# Changing a minibinder against Bradysia odorant-binding protein 39

The starting design is a helical, 94-residue minibinder that rests mainly on its second and third helices against odorant-binding protein 39 from Bradysia. All structures and outcomes here come from computation, and none is an experimental finding.

Starting design: MIELVAKEFRKILKESTAFTKDQRYLFFMLIDLILADDDEEQNKVVLLIAVMIARRHLERVAAETGSEEDRENAEYHIKKAKKLEKILEEEISN

Target sequence: MMKLICLILIVLTVERSYGLEDIEKILADCKTSEKVPDVEIMNFKNKVMSETKEAKCLTTCIMEKVELIKGNQINANGMMQLAKSMPNSNEKMLQSATEAVDECKPIKEADRCEYGFKVSKCLMDAAAKRQLSSIFA

Predicted complex (target, then binder):
Amino acid sequence: MMKLICLILIVLTVERSYGLEDIEKILADCKTSEKVPDVEIMNFKNKVMSETKEAKCLTTCIMEKVELIKGNQINANGMMQLAKSMPNSNEKMLQSATEAVDECKPIKEADRCEYGFKVSKCLMDAAAKRQLSSIFA
Amino acid sequence: MIELVAKEFRKILKESTAFTKDQRYLFFMLIDLILADDDEEQNKVVLLIAVMIARRHLERVAAETGSEEDRENAEYHIKKAKKLEKILEEEISN
């Protein structure tokens, strides 16, 4: 989950000209709205793996802020925009992104934070397997 | 193997003039997350994607900069990044 968020933030800063202040604002807003304690922000910044409720809520909030999920559902338009920003974006890459979204779309979780956690893992796993296929096509 | 690629990728990020401090920070964070995680299959793919993002950025800088020194620096690091990509692609295909 943290790898996906960090990768998304890299794409934003490199491909969409976001500054670190834009990233820090997202983190600060999510820290406040999800009531994330300083220790979980420090864990994130110091690469300490955390699967606490607060870490999952932070991840979910970030995914919502960058429009990858909305209302406990994957935002397909947001996912396509991210895929278009990825290196080697072409018809096969966009098809792979569509398939990953479709694979992860059935995930249902009543808890918003658990939803974001499971979706982030599902999307990373699905993208990893499809990136392999895309590389060798 | 992934540790060696990560070490070389950090060197590209540190030595290249193409990256802002903010961009380096985020790439370094991702590398640290990769090295802290034990999902090796996913880590190889994520690291490959990160190197590809960095290489594309280096290519844009090489094409757009007015500085001959910055262009030569970017081209040198493009070659290094492509080597890392080939290593990772070979590792993933196994």

Binder helix 2 lies along the target's first helix, covering C6, I10 and V14. Helix 3 spans target K3, P87 and A128, while helix 4 reaches target L132, I135 and F136. Each candidate changes the binder and is compared with the parent sequence, the best design so far.

## Candidate 1

Binder Y25 grazes target L20 and K45, Q42 hydrogen-bonds to target K3 and D125, and I53 touches target I10, V14 and P87. What follows from Y to L at position 25, Q to M at position 42 and I to V at position 53?

Predicted affinity decreases, so the parent stays. L25 has no lasting contact, M42 touches target M124 and A128 without the hydrogen bonds, and V53 loses target I10. Any of these losses could contribute.

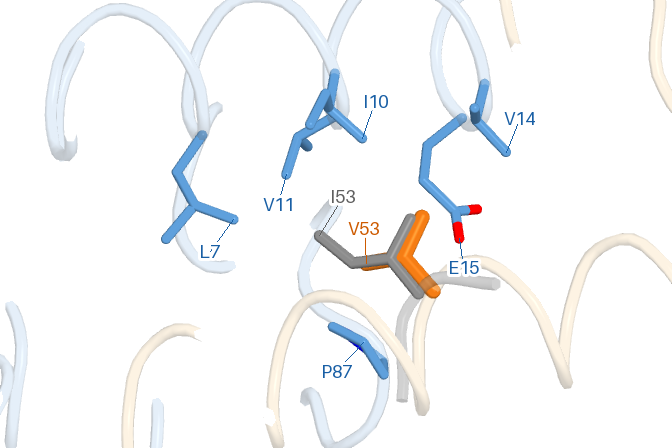
I to V at position 53, with the old side chain gray, the new one orange, and target residues including I10, V14 and P87 blue. Here and below, any dashes link polar atoms that lie close in one sampled model; only those that persist from model to model count as bonds in the text.

## Candidate 2

Binder D22 touches target L20 and hydrogen-bonds to its backbone. How does D to L at position 22 fare?

It is predicted to improve binding and is carried forward. Leucine gives up the hydrogen bond but lies against target T13, G19 and L20. This patch probably suits a nonpolar side chain better than a charge that must shed water.

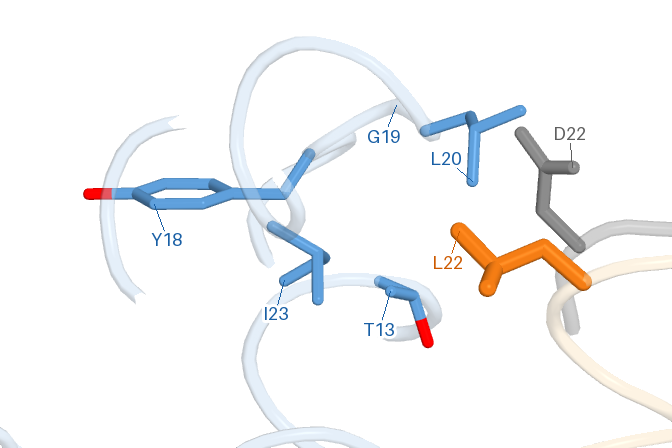
D to L at position 22, beside target T13, G19 and L20.

## Candidate 3

Binder L33 contacts target M2, K3, C6 and K47. What does L to A at position 33 do?

Predicted affinity increases, and A33 joins the parent sequence. Alanine keeps only target M2, while binder R56 gains a salt bridge to target E15 and binder I92 reaches target F136. Less bulk may let the whole binder settle differently.

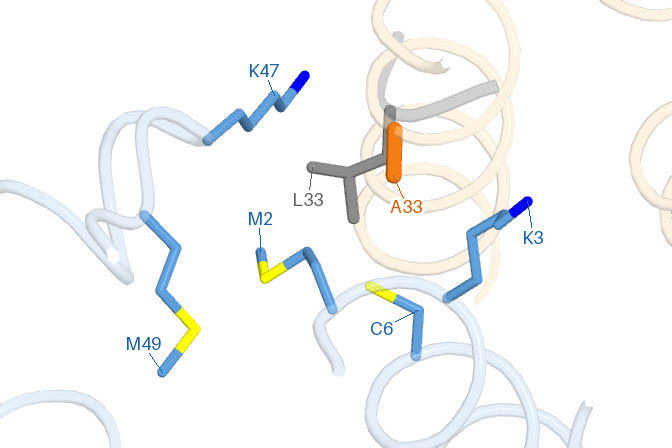
L to A at position 33, with target M2, K3, C6 and K47.

## Candidate 4

Binder L26 rests on target L9, I10 and T13. What is the effect of L to H at position 26?

The candidate ranks about the same and is not kept. Histidine retains those contacts, adds target I23 and hydrogen-bonds to target T13. The cost of burying a polar ring may offset the additions.

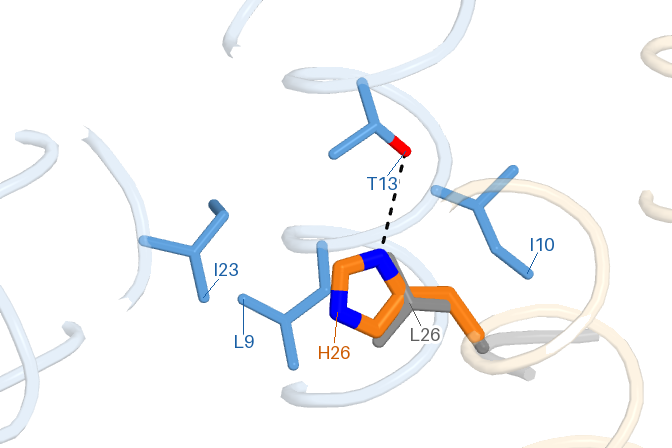
L to H at position 26, among target L9, I10, T13 and I23.

## Candidate 5

Binder D37, in a loop, forms a salt bridge with target K3. Does D to E at position 37 matter?

Predicted binding is essentially unchanged, and D37 stays. Glutamate makes the same bridge, suggesting that either length of acid serves. Binder R56 loses its bridge to target E15 without evident cost.

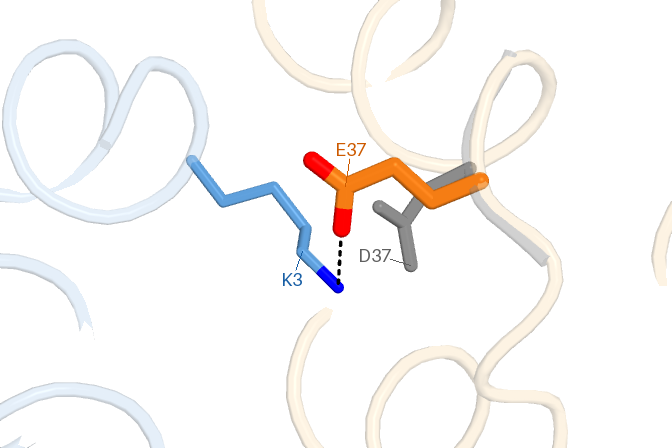
D to E at position 37, next to target K3.

## Candidate 6

Binder I34, in helix 2, only brushes target K3. What comes of I to M at position 34?

Predicted affinity holds level, so the parent stands. Methionine also just skims that lysine, probably sitting too far toward the edge to contribute.

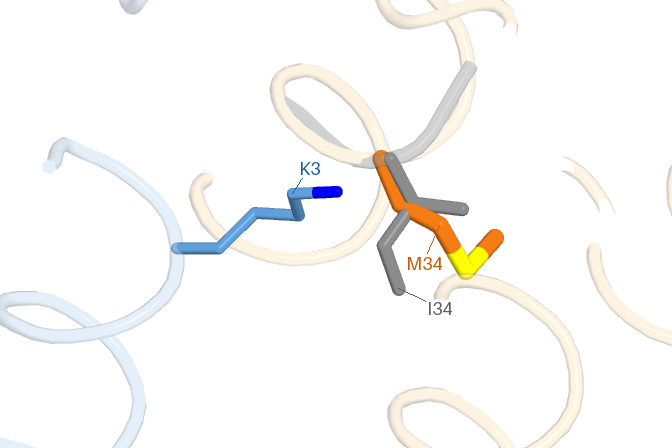
I to M at position 34, near target K3.

## Candidate 7

Binder I53 sits against target I10, V14 and P87. How does I to L at position 53 compare?

It ranks alongside the parent, which is retained. Leucine keeps target P87 and trades the other two for V11, while several other contacts shift. The patch seems to accept either hydrophobic shape.

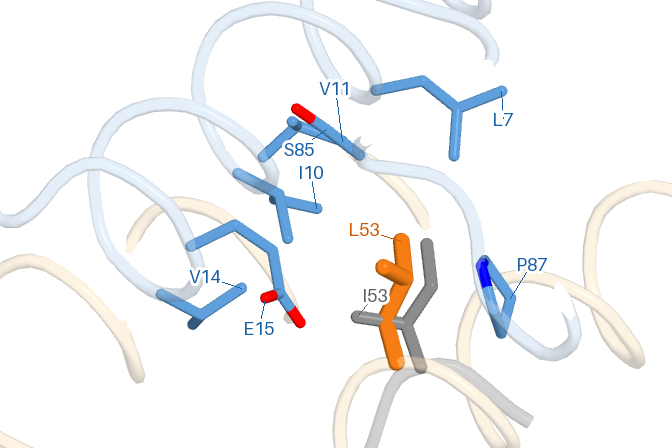
I to L at position 53, with target I10, V11, V14 and P87.

## Candidate 8

Binder Q23 hydrogen-bonds to the backbone of target T13, L26 covers target L9, I10 and T13, and D37 pairs with target K3. What happens with Q to L at position 23, L to Y at position 26 and D to Q at position 37?

Predicted binding is far weaker, and the changes are dropped. The complex cannot be modelled reliably, so new contacts are unknown. Losing a hydrogen-bonding side chain, adding bulk or removing a charge could each be responsible.

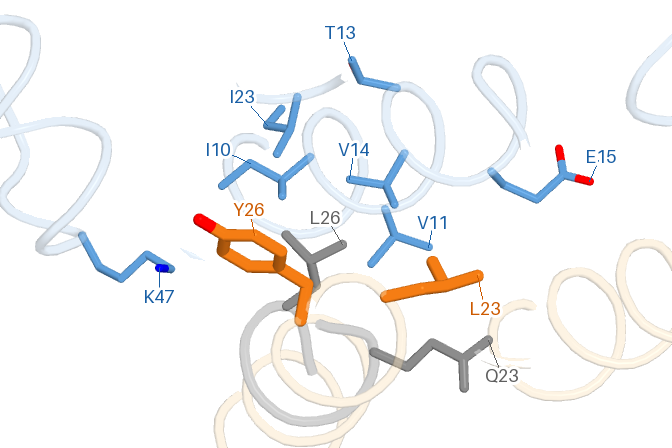
L to Y at position 26 and Q to L at position 23, with target I10, T13 and V14.

## Candidate 9

Binder L30 nestles among target K3, C6, L7 and I10, R56 engages target E15, M86 and P87, and S93 touches target F136. What results from L to K at position 30, R to F at position 56 and S to N at position 93?

The candidate ranks far worse and is discarded. Its placement on the target is uncertain. Putting a lysine in a largely hydrophobic site beside target K3 is a plausible cause, but that change is not isolated.

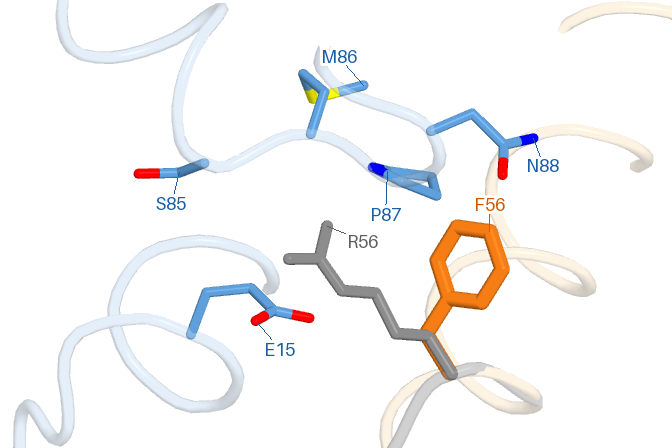
R to F at position 56, overlaid on the parent's pose near target E15, M86 and P87.

## Candidate 10

Binder R56 bridges to target E15, hydrogen-bonds to the backbone of target M86 and touches target P87. What does R to N at position 56 do?

Predicted affinity hardly moves, and R56 remains. Asparagine hydrogen-bonds to target E15 and still meets P87, so a positive charge here appears dispensable.

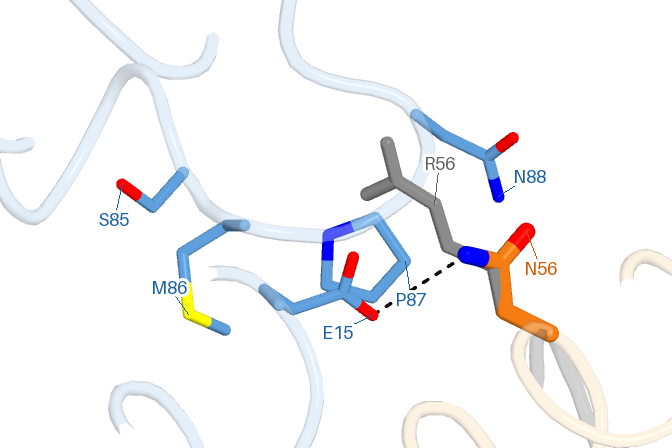
R to N at position 56, beside target E15, M86 and P87.

## Candidate 11

Binder L22 contacts target T13, G19 and L20. How does L to D at position 22 fare in the current parent?

This reversal is expected to reduce affinity, so L22 stays. Aspartate touches only target L20, and binder L26 loses target I10. This supports a preference for nonpolar coverage here.

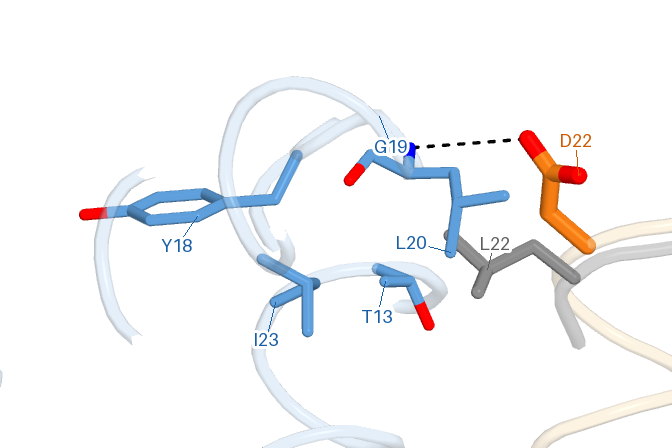
L to D at position 22, with target T13, G19 and L20.

## Candidate 12

Binder Y25 hydrogen-bonds to the backbone of target K45, A33 touches target M2, and L48 meets target I135. What follows from Y to F at position 25, A to P at position 33 and L to F at position 48?

Together they are predicted to impair binding and are left behind. F25 touches target K45 without the hydrogen bond, P33 has no stable contact, and F48 keeps target I135. The missing hydroxyl may matter, or proline may distort helix 2.

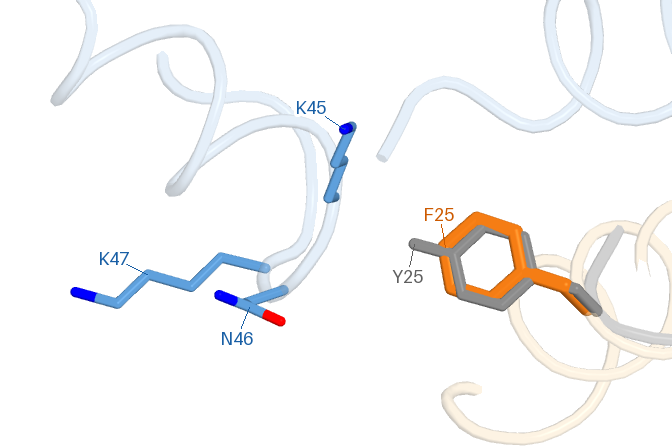
Y to F at position 25, near target K45, N46 and K47.

## Candidate 13

Binder N43 hydrogen-bonds to target K3. What is the effect of N to K at position 43?

Predicted affinity decreases sharply, and N43 is retained. Lysine finds no lasting partner, and binder L26, F27 and D37 lose packing against target T13, V14 and K3, respectively. Replacing a hydrogen bond with repulsion between lysines probably unsettles the wider interface.

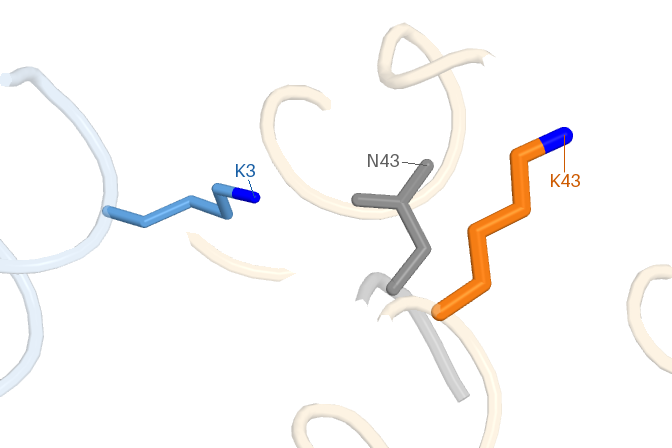
N to K at position 43, beside target K3.

## Candidate 14

Binder L26 lies on target L9, I10 and T13. What about L to F at position 26?

Predicted binding is comparable, leaving the parent in place. Phenylalanine exchanges target I10 for I23, apparently an even trade of hydrophobic contact.

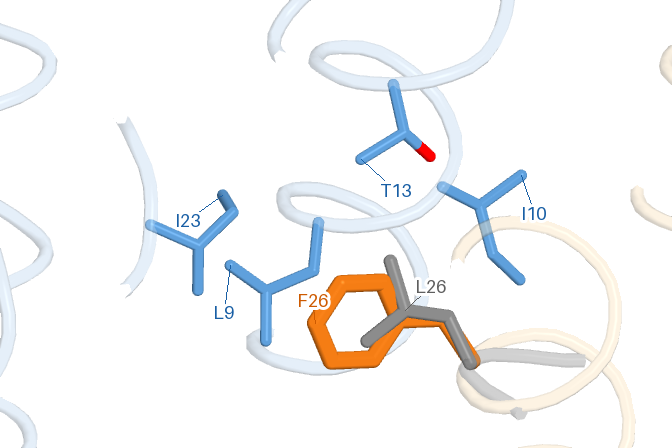
L to F at position 26, among target L9, I10, T13 and I23.

## Candidate 15

Binder V46 touches target M124. Does V to I at position 46 make a difference?

The ranking is much the same, and V46 stays. Isoleucine meets the same methionine, and gains and losses elsewhere seem to cancel.

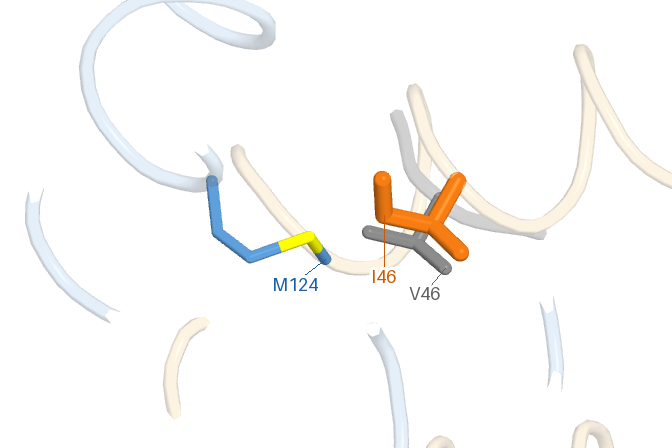
V to I at position 46, next to target M124.

## Candidate 16

Binder I49 leans on target Q131. How does I to L at position 49 compare?

There is no clear shift in predicted affinity, so I49 remains. Leucine contacts target M86 instead, suggesting that similar nonpolar bulk can use either neighbour.

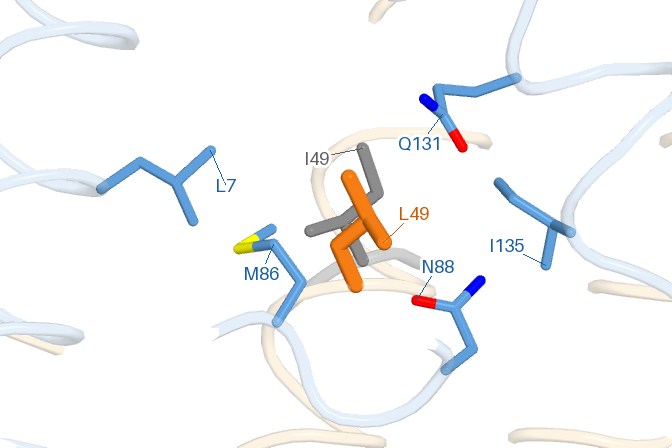
I to L at position 49, with target M86 and Q131.

## Candidate 17

Binder M29 reaches target C6, F44 and K47. What comes of M to V at position 29?

Predicted binding is weaker, and M29 is kept. Valine holds target C6 and K47 but loses F44. It is probably too short to reach the ring, and its branching is less suited to a helix.

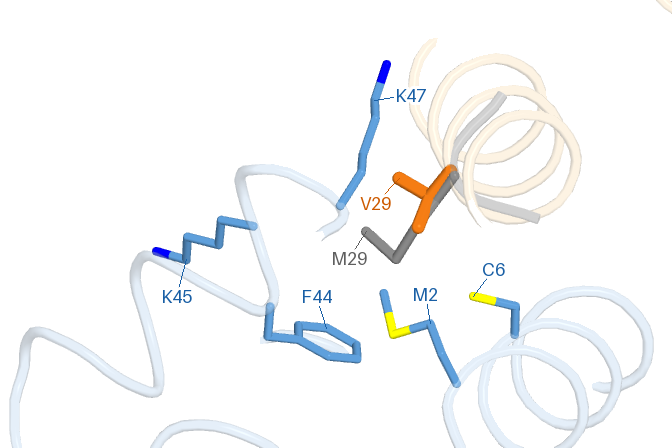
M to V at position 29, near target C6, F44 and K47.

## Candidate 18

Binder L26 covers target L9, I10 and T13, F28 grazes target K47, and E89 has no persistent contact. What happens with L to H at position 26, F to E at position 28 and E to K at position 89?

The combination is expected to enhance affinity and becomes the parent sequence. H26 adds target I23 and a hydrogen bond to target T13, E28 still only grazes target K47, and K89 lies on target I135 and F136. Histidine alone makes little difference, so the gain likely involves lysine's long chain, an acid near target K47, or cooperation among the changes.

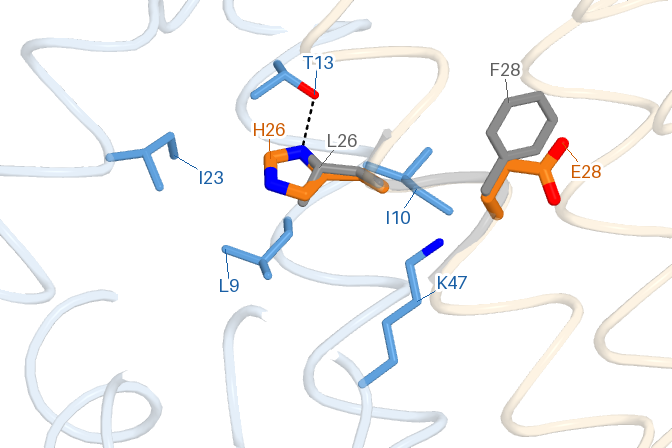
L to H at position 26 and F to E at position 28, with target T13, I23 and K47.

## Candidate 19

Binder V46 now touches target L7, R60 bonds to target E15 and the backbone of target V14, and I92 meets target L132 and F136. What results from V to T at position 46, R to Y at position 60 and I to A at position 92?

The candidate ranks far worse, and the parent stands. T46 touches target K3, L7 and M124, but Y60 has no steady partner and A92 scarcely reaches target L132. The lost polar bonds and the lost hydrophobic contact may both contribute.

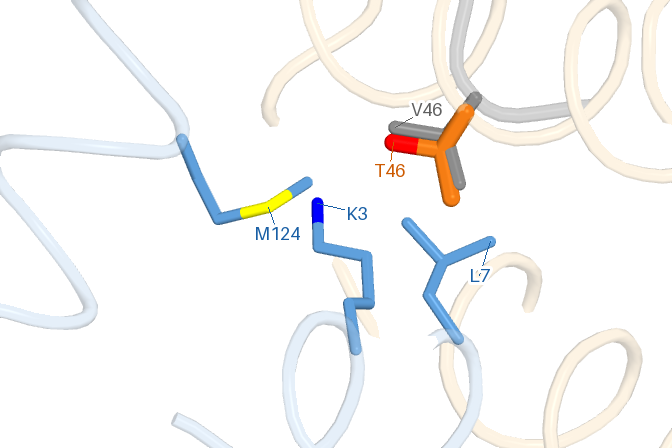
V to T at position 46, among target K3, L7 and M124.

## What this target wants from a binder

Candidate 18 is the best overall, ranking far better than the start with a confidently predicted interface. It carries L22, H26, E28, A33 and K89.

Final design: MIELVAKEFRKILKESTAFTKLQRYHFEMLIDAILADDDEEQNKVVLLIAVMIARRHLERVAAETGSEEDRENAEYHIKKAKKLEKILKEEISN

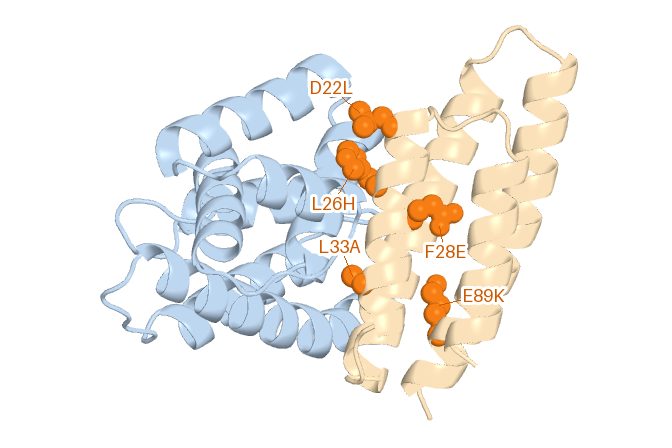
The final complex, with the target pale blue, the binder pale orange and side chains that differ from the start as orange spheres.

Along binder helix 2, the predictions favor nonpolar side chains sized to their sites: leucine over aspartate at 22, a long methionine at 29 reaching target F44, and a small alanine at 33. Binder F27 and L30 cover the target's first helix. Position 26 accepts leucine, phenylalanine or histidine, and H26, E28 and K89 are favored as a set.

Around target K3, they favor a neutral hydrogen-bonding partner at binder position 43 and accept either acid at 37. Positions 46, 49 and 53 tolerate similar hydrophobic residues, and 56 tolerates asparagine. Binder Q23, Y25, L30, Q42, R60 and I92 look worth preserving, though the evidence comes only from combined changes.

The predictions argue most directly against lysine at 43, aspartate at 22 and valine at 29, and more tentatively against a positive charge at 30 or proline at 33.